Side-chain preferences of a minibinder against a Bacillales CDI immunity protein

The target was a CDI immunity protein domain-containing protein from Bacillales, possibly a single domain of the full protein. Its site was a largely nonpolar helical surface, bordered by loops and strands carrying polar and acidic residues.

Target sequence: MLREEHFPVVAFFNAITDDSFVNMVQHLSTGVGYGINDVDCTFPNDLEPDEEPFHGVLFALHDDEVIVDYQTFYYYLEQACNTYITEYPQDKKPISEVLRKVIEKYRLAN

Starting minibinder, 74 residues: PPKRLDVAEFLAQLMEADRRGAAPPPPSPEYTRESLRLYQVIMQREINQAPTPERRRLAERAYEEAKRLLRALQ

Predicted complex (target, then binder):
Amino acid sequence: MLREEHFPVVAFFNAITDDSFVNMVQHLSTGVGYGINDVDCTFPNDLEPDEEPFHGVLFALHDDEVIVDYQTFYYYLEQACNTYITEYPQDKKPISEVLRKVIEKYRLAN
Amino acid sequence: PPKRLDVAEFLAQLMEADRRGAAPPPPSPEYTRESLRLYQVIMQREINQAPTPERRRLAERAYEEAKRLLRALQ
Repeated sequence: MLREEHFPVVAFFNAITDDSFVNMVQHLSTGVGYGINDVDCTFPNDLEPDEEPFHGVLFALHDDEVIVDYQTFYYYLEQACNTYITEYPQDKKPISEVLRKVIEKYRLAN
Repeated sequence: PPKRLDVAEFLAQLMEADRRGAAPPPPSPEYTRESLRLYQVIMQREINQAPTPERRRLAERAYEEAKRLLRALQ
């Protein structure tokens, strides 16, 4: 069952081409936004000084937007990574290292 | 939980329905709408990364069919 409120998150991770996936994970792991086609992921540190601040991670597909907390962000990131690794097992080690960094950065429950 | 959709399975289902001249059964509007929106996202990805012109053309047909179906639900 697809949770409608998180559709922009699901759309974002499904929009990433295979050859860009690891690069996307590396950007997100450092709190740097990423965008492709009509979807994007924005962190508070991506904002211009005159933009309205927010807490969490903003995912957008066109005018569908949702802000999720960092635990929810990690949940979706981990699921996307696990699916990718099933197809590209040679990338498991570098992705696992990046996921560990995300846990440490946001002090997440493991 | 997010899942990467099996593009080959989706395209095969679409081609099979087209071959039989069948209309897909009408699921709930919300489920069908969200599924088609997701299919468009995935088909755009497949167009972008298609390894052959034949694969690209198939992804483009699937993208346009999802678009037509989505319009028909409005």

At the outset, binder helix 2 lay across target F7, V10, A11, N14 and A15. One end of this interface reached target E4 and D64, and the other reached target I16, T17, D18 and N37. Every structure and binding outcome described here came from computation, not experiment. Each round edited the best design so far, called the parent sequence.

1. R37L/R57A was predicted to strengthen binding and became the parent sequence. On helix 2, binder R37 had rested against target F7 and paired with target D64. Leucine kept the F7 contact, and in a shifted pose binder R33 took over the salt bridge while binder V41 reached target L61. Binder position 57, on helix 3, had no stable contact in either form, so the leucine seemed the likelier contributor, though the edits were not tested separately.

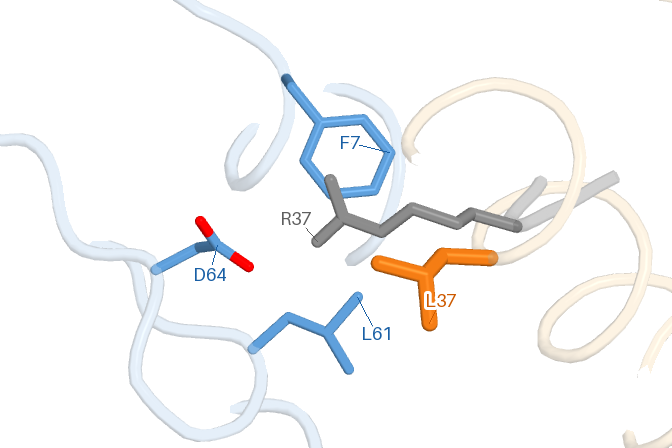
R37L with target F7, L61 and D64, showing the old side chain in gray, the new one in orange and target residues in blue. Dashes in these pictures mark polar contacts in a single prediction; only those that persist from model to model count as bonds in the text.

2. I42S was predicted to be severely damaging. The isoleucine on binder helix 2 had packed against target N14, whereas serine only grazed it, and the binder moved. A small polar group probably could not fill the space that held the helix in place.

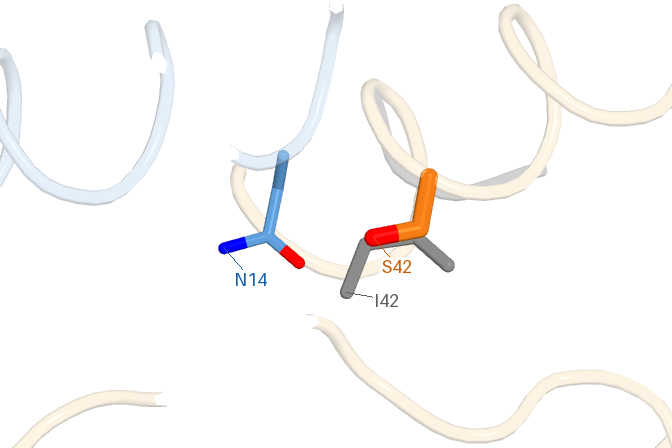
I42S beside target N14.

3. With R45A, predicted binding weakened sharply. This helix 2 arginine had hydrogen-bonded to the backbone of target N14 and lain along target A15, I16 and T17. Alanine offered neither the reach nor a side-chain donor, which plausibly explained why the variant could not be placed reliably.

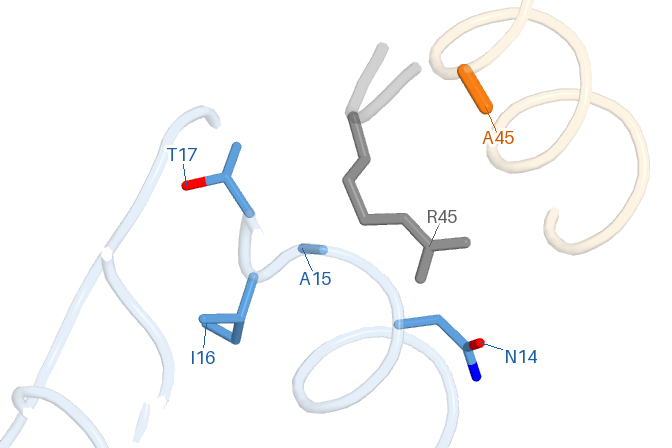
R45A laid onto the earlier pose, with target N14, A15, I16 and T17.

4. L37F was predicted to be highly damaging. Binder L37 had sat against target F7, but phenylalanine left no dependable bound arrangement. Two aromatic rings can pack well together, yet here the larger, stiffer side chain may have lacked room.

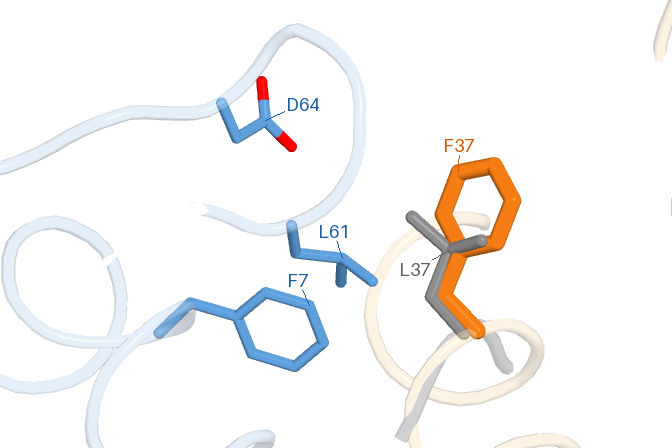
L37F with target F7, L61 and D64.

5. The helix 2 pair Q44L/Q49K was predicted to weaken binding greatly. Binder Q44 had only brushed target N37, while binder Q49 had packed against target T17 and hydrogen-bonded to the backbone of target D18. The variant had no trustworthy pose. Loss of that hydrogen bond was a plausible cause, but either edit could have been responsible.

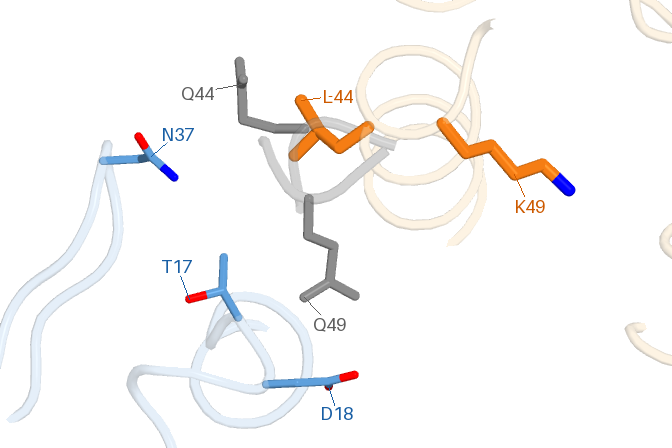
Q44L/Q49K laid onto the earlier pose, with target T17, D18 and N37.

6. D18R, on binder helix 1, was predicted to be strongly advantageous and was carried forward. Neither side chain made a lasting target contact, so the effect appeared indirect. The pose adjusted: binder R4 gained a salt bridge to target E4, binder N48 gained a hydrogen bond to target N37, and binder L38 left target N14. Replacing a negative charge with a positive one may have suited the acidic target or altered how the binder's helices sat together.

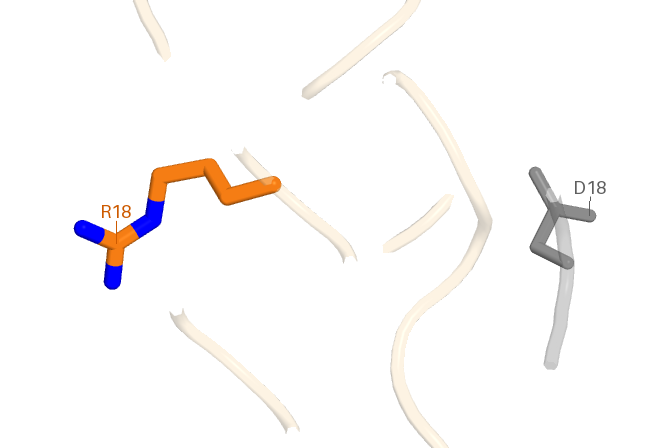
Binder D18R, with the old binder laid onto the new pose and no target residue close enough to draw.

7. M15G/L37V was predicted to weaken binding. Glycine removed the slight contact between binder M15, on helix 1, and target E87. Binder V37 still met target F7, but the hydrogen bond from binder N48 to target N37 disappeared. Both new residues favor helices less than those they replaced, so either might have loosened the fit.

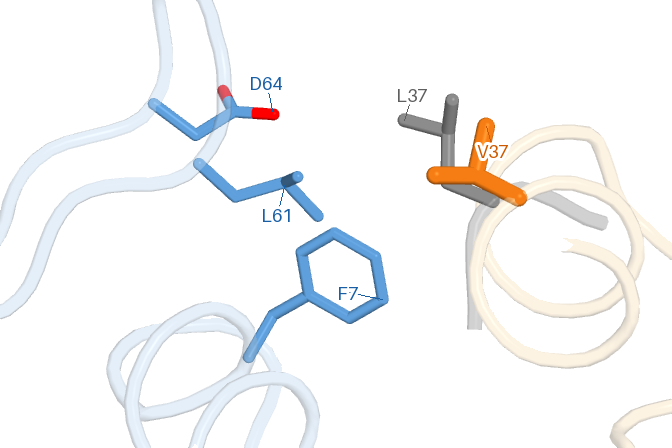
L37V with target F7, L61 and D64.

8. M15R was predicted to be tolerated, with essentially no change, and the parent sequence stayed as it was. Where methionine had skimmed target E87, arginine packed against it and formed a salt bridge. An ion pair at the rim of an interface often barely repays the cost of shedding water, which may have been the case here.

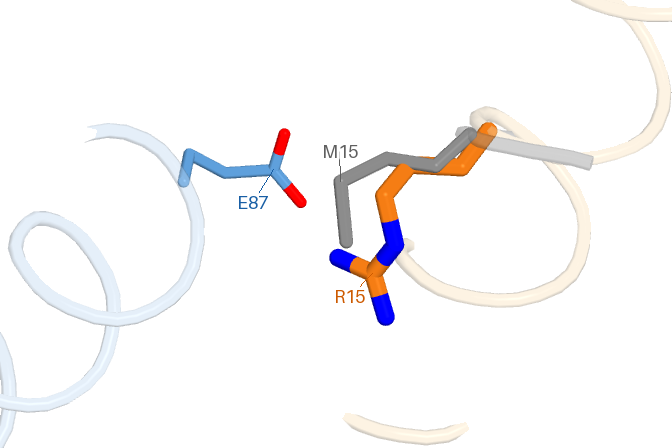
M15R beside target E87.

9. For R33K/V41Q, both on helix 2, the prediction was much weaker binding. Lysine failed to keep the salt bridge to target D64. Binder V41 had nestled among target A11, A15 and L61, whereas glutamine left both alanines and lay against target V39 and L61. A polar amide probably suited this nonpolar patch poorly, although its cost could not be separated from that of the lysine.

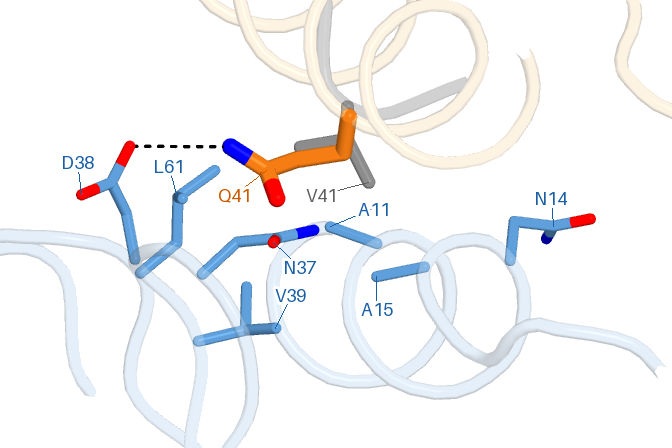
V41Q with target A11, N14, A15, N37, D38, V39 and L61.

10. V7Q/L38R was predicted to be very damaging. Binder V7, on helix 1, had lightly touched target V10 and N14, and binder L38, on helix 2, had covered target V10 and A11. No convincing complex emerged. Burying a charge on that nonpolar surface would be costly, but the glutamine may also have contributed.

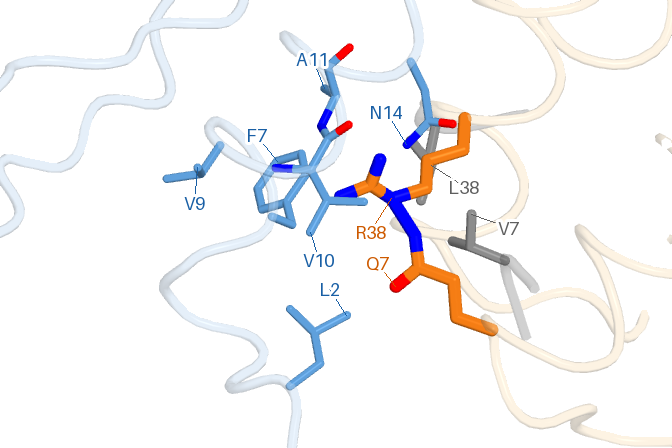
V7Q/L38R laid onto the earlier pose, with target L2, F7, V9, V10, A11 and N14.

11. R33A was predicted to weaken binding. The salt bridge from binder R33 to target D64 vanished, and alanine made no stable contact in its place. As a single edit, it suggested that this ion pair made a useful contribution.

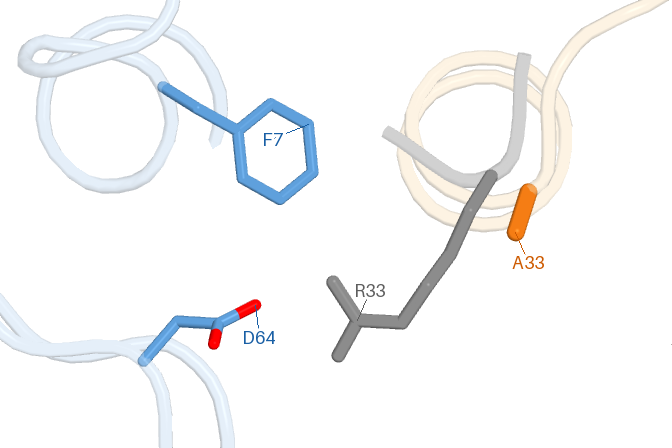
R33A with target F7 and D64.

12. L38E/R45V brought a large predicted loss of binding. In the parent sequence, binder L38 covered target V10 and A11, while binder R45 lay along target A15 and I16, hydrogen-bonded to the I16 backbone and paired with target D18. The variant could not be positioned with confidence. Valine could supply neither polar interaction, and glutamate brought charge to a nonpolar patch, so both were plausible causes.

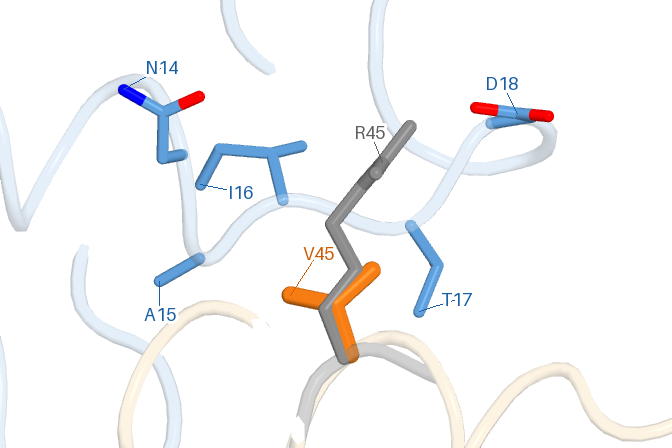
R45V laid onto the earlier pose, with target N14, A15, I16, T17 and D18.

13. L11R/L38F was predicted to be damaging. On binder helix 1, R11 hydrogen-bonded to target N14, which leucine had scarcely reached. Binder F38 kept target V10 and A11 and added target F7 and N14. These extra contacts did not explain the decline, and neither edit was isolated.

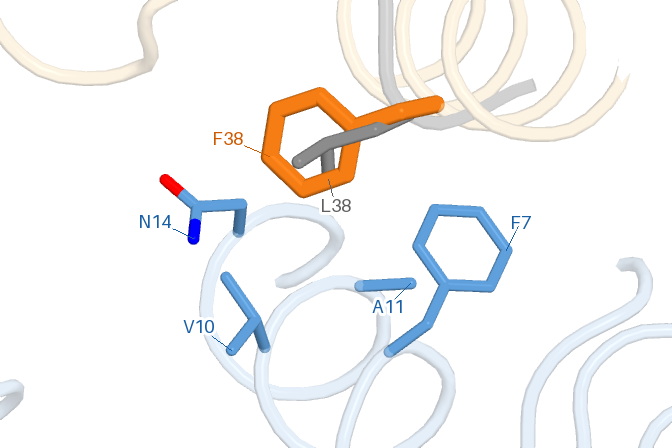
L38F with target F7, V10, A11 and N14.

14. R4E, in a binder loop, was predicted to be tolerated, leaving binding about the same, and was not adopted. The salt bridge to target E4 was lost, and the new glutamate had no persistent partner. The loop may have been mobile and exposed enough for that pair to matter little.

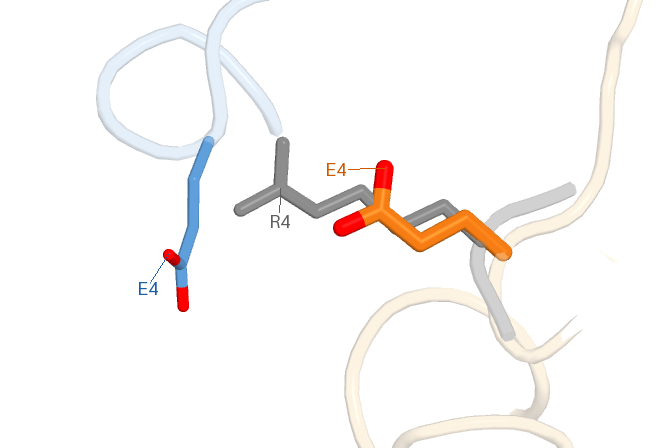
Binder R4E beside target E4.

15. V7N was predicted to weaken binding drastically. Binder V7 had only grazed target V10 and N14. Asparagine instead met target L2, the pose moved, and binder N48 lost its hydrogen bond to target N37. The nonpolar valine may have helped seat the binder despite its slight contact, consistent with the outcome of V7Q/L38R.

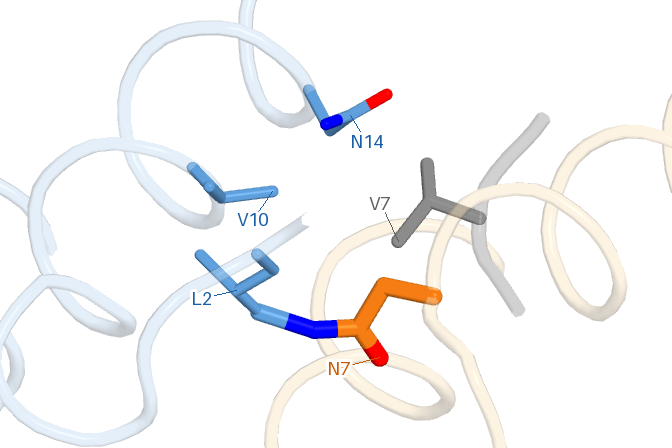
V7N with target L2, V10 and N14.

16. Q44Y was predicted to be strongly damaging. Tyrosine packed against target N37, which binder Q44 had hardly touched, and the hydrogen bond from binder N48 to that residue was lost. The ring seemed to have displaced a better-suited polar interaction.

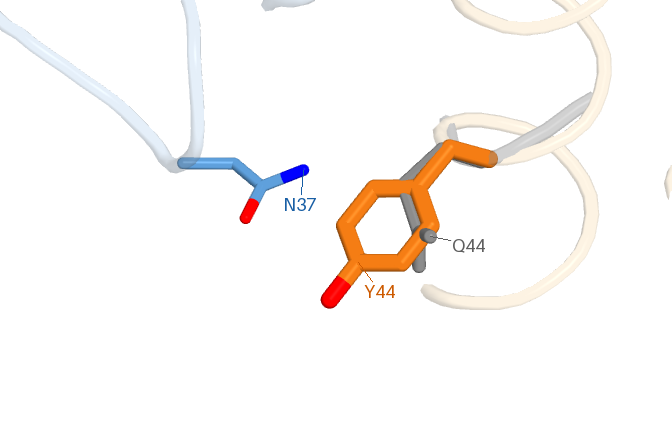
Q44Y beside target N37.

The best design was the round 6 sequence, D18R/R37L/R57A relative to the start, and it was predicted to bind far better than the starting design.

Final sequence: PPKRLDVAEFLAQLMEARRRGAAPPPPSPEYTRESLLLYQVIMQREINQAPTPERRALAERAYEEAKRLLRALQ

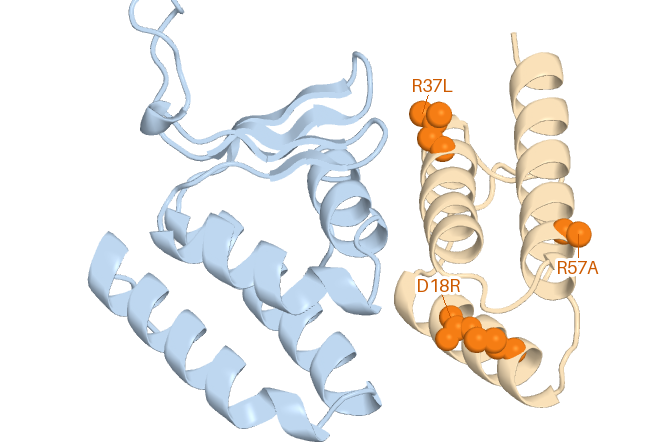
The final complex, with the target in pale blue, the binder in pale orange and the side chains changed by D18R/R37L/R57A as orange spheres.

Overall, the predictions favored a binder whose helix 2 presented an aliphatic center: L37 against target F7, L38 against target V10 and A11, and V41 against target A11, A15 and L61, with isoleucine retained at binder position 42. Around that center they favored specific polar partners: binder R33 for target D64, binder R45 for the target I16 backbone and D18, binder N48 for target N37, and binder Q49 for target T17 and the D18 backbone. On binder helix 1, they preferred valine at position 7 and arginine over aspartate at position 18, despite little or no direct contact.

Peripheral salt bridges to target E4 and E87 made little predicted difference. The predictions disfavored the aromatic rings tried at binder positions 37 and 44, truncation of binder R33, I42 or R45, and a polar amide at binder position 7. On the less direct evidence of paired edits, they also argued against charged or aromatic side chains at binder position 38 and a polar one at 41.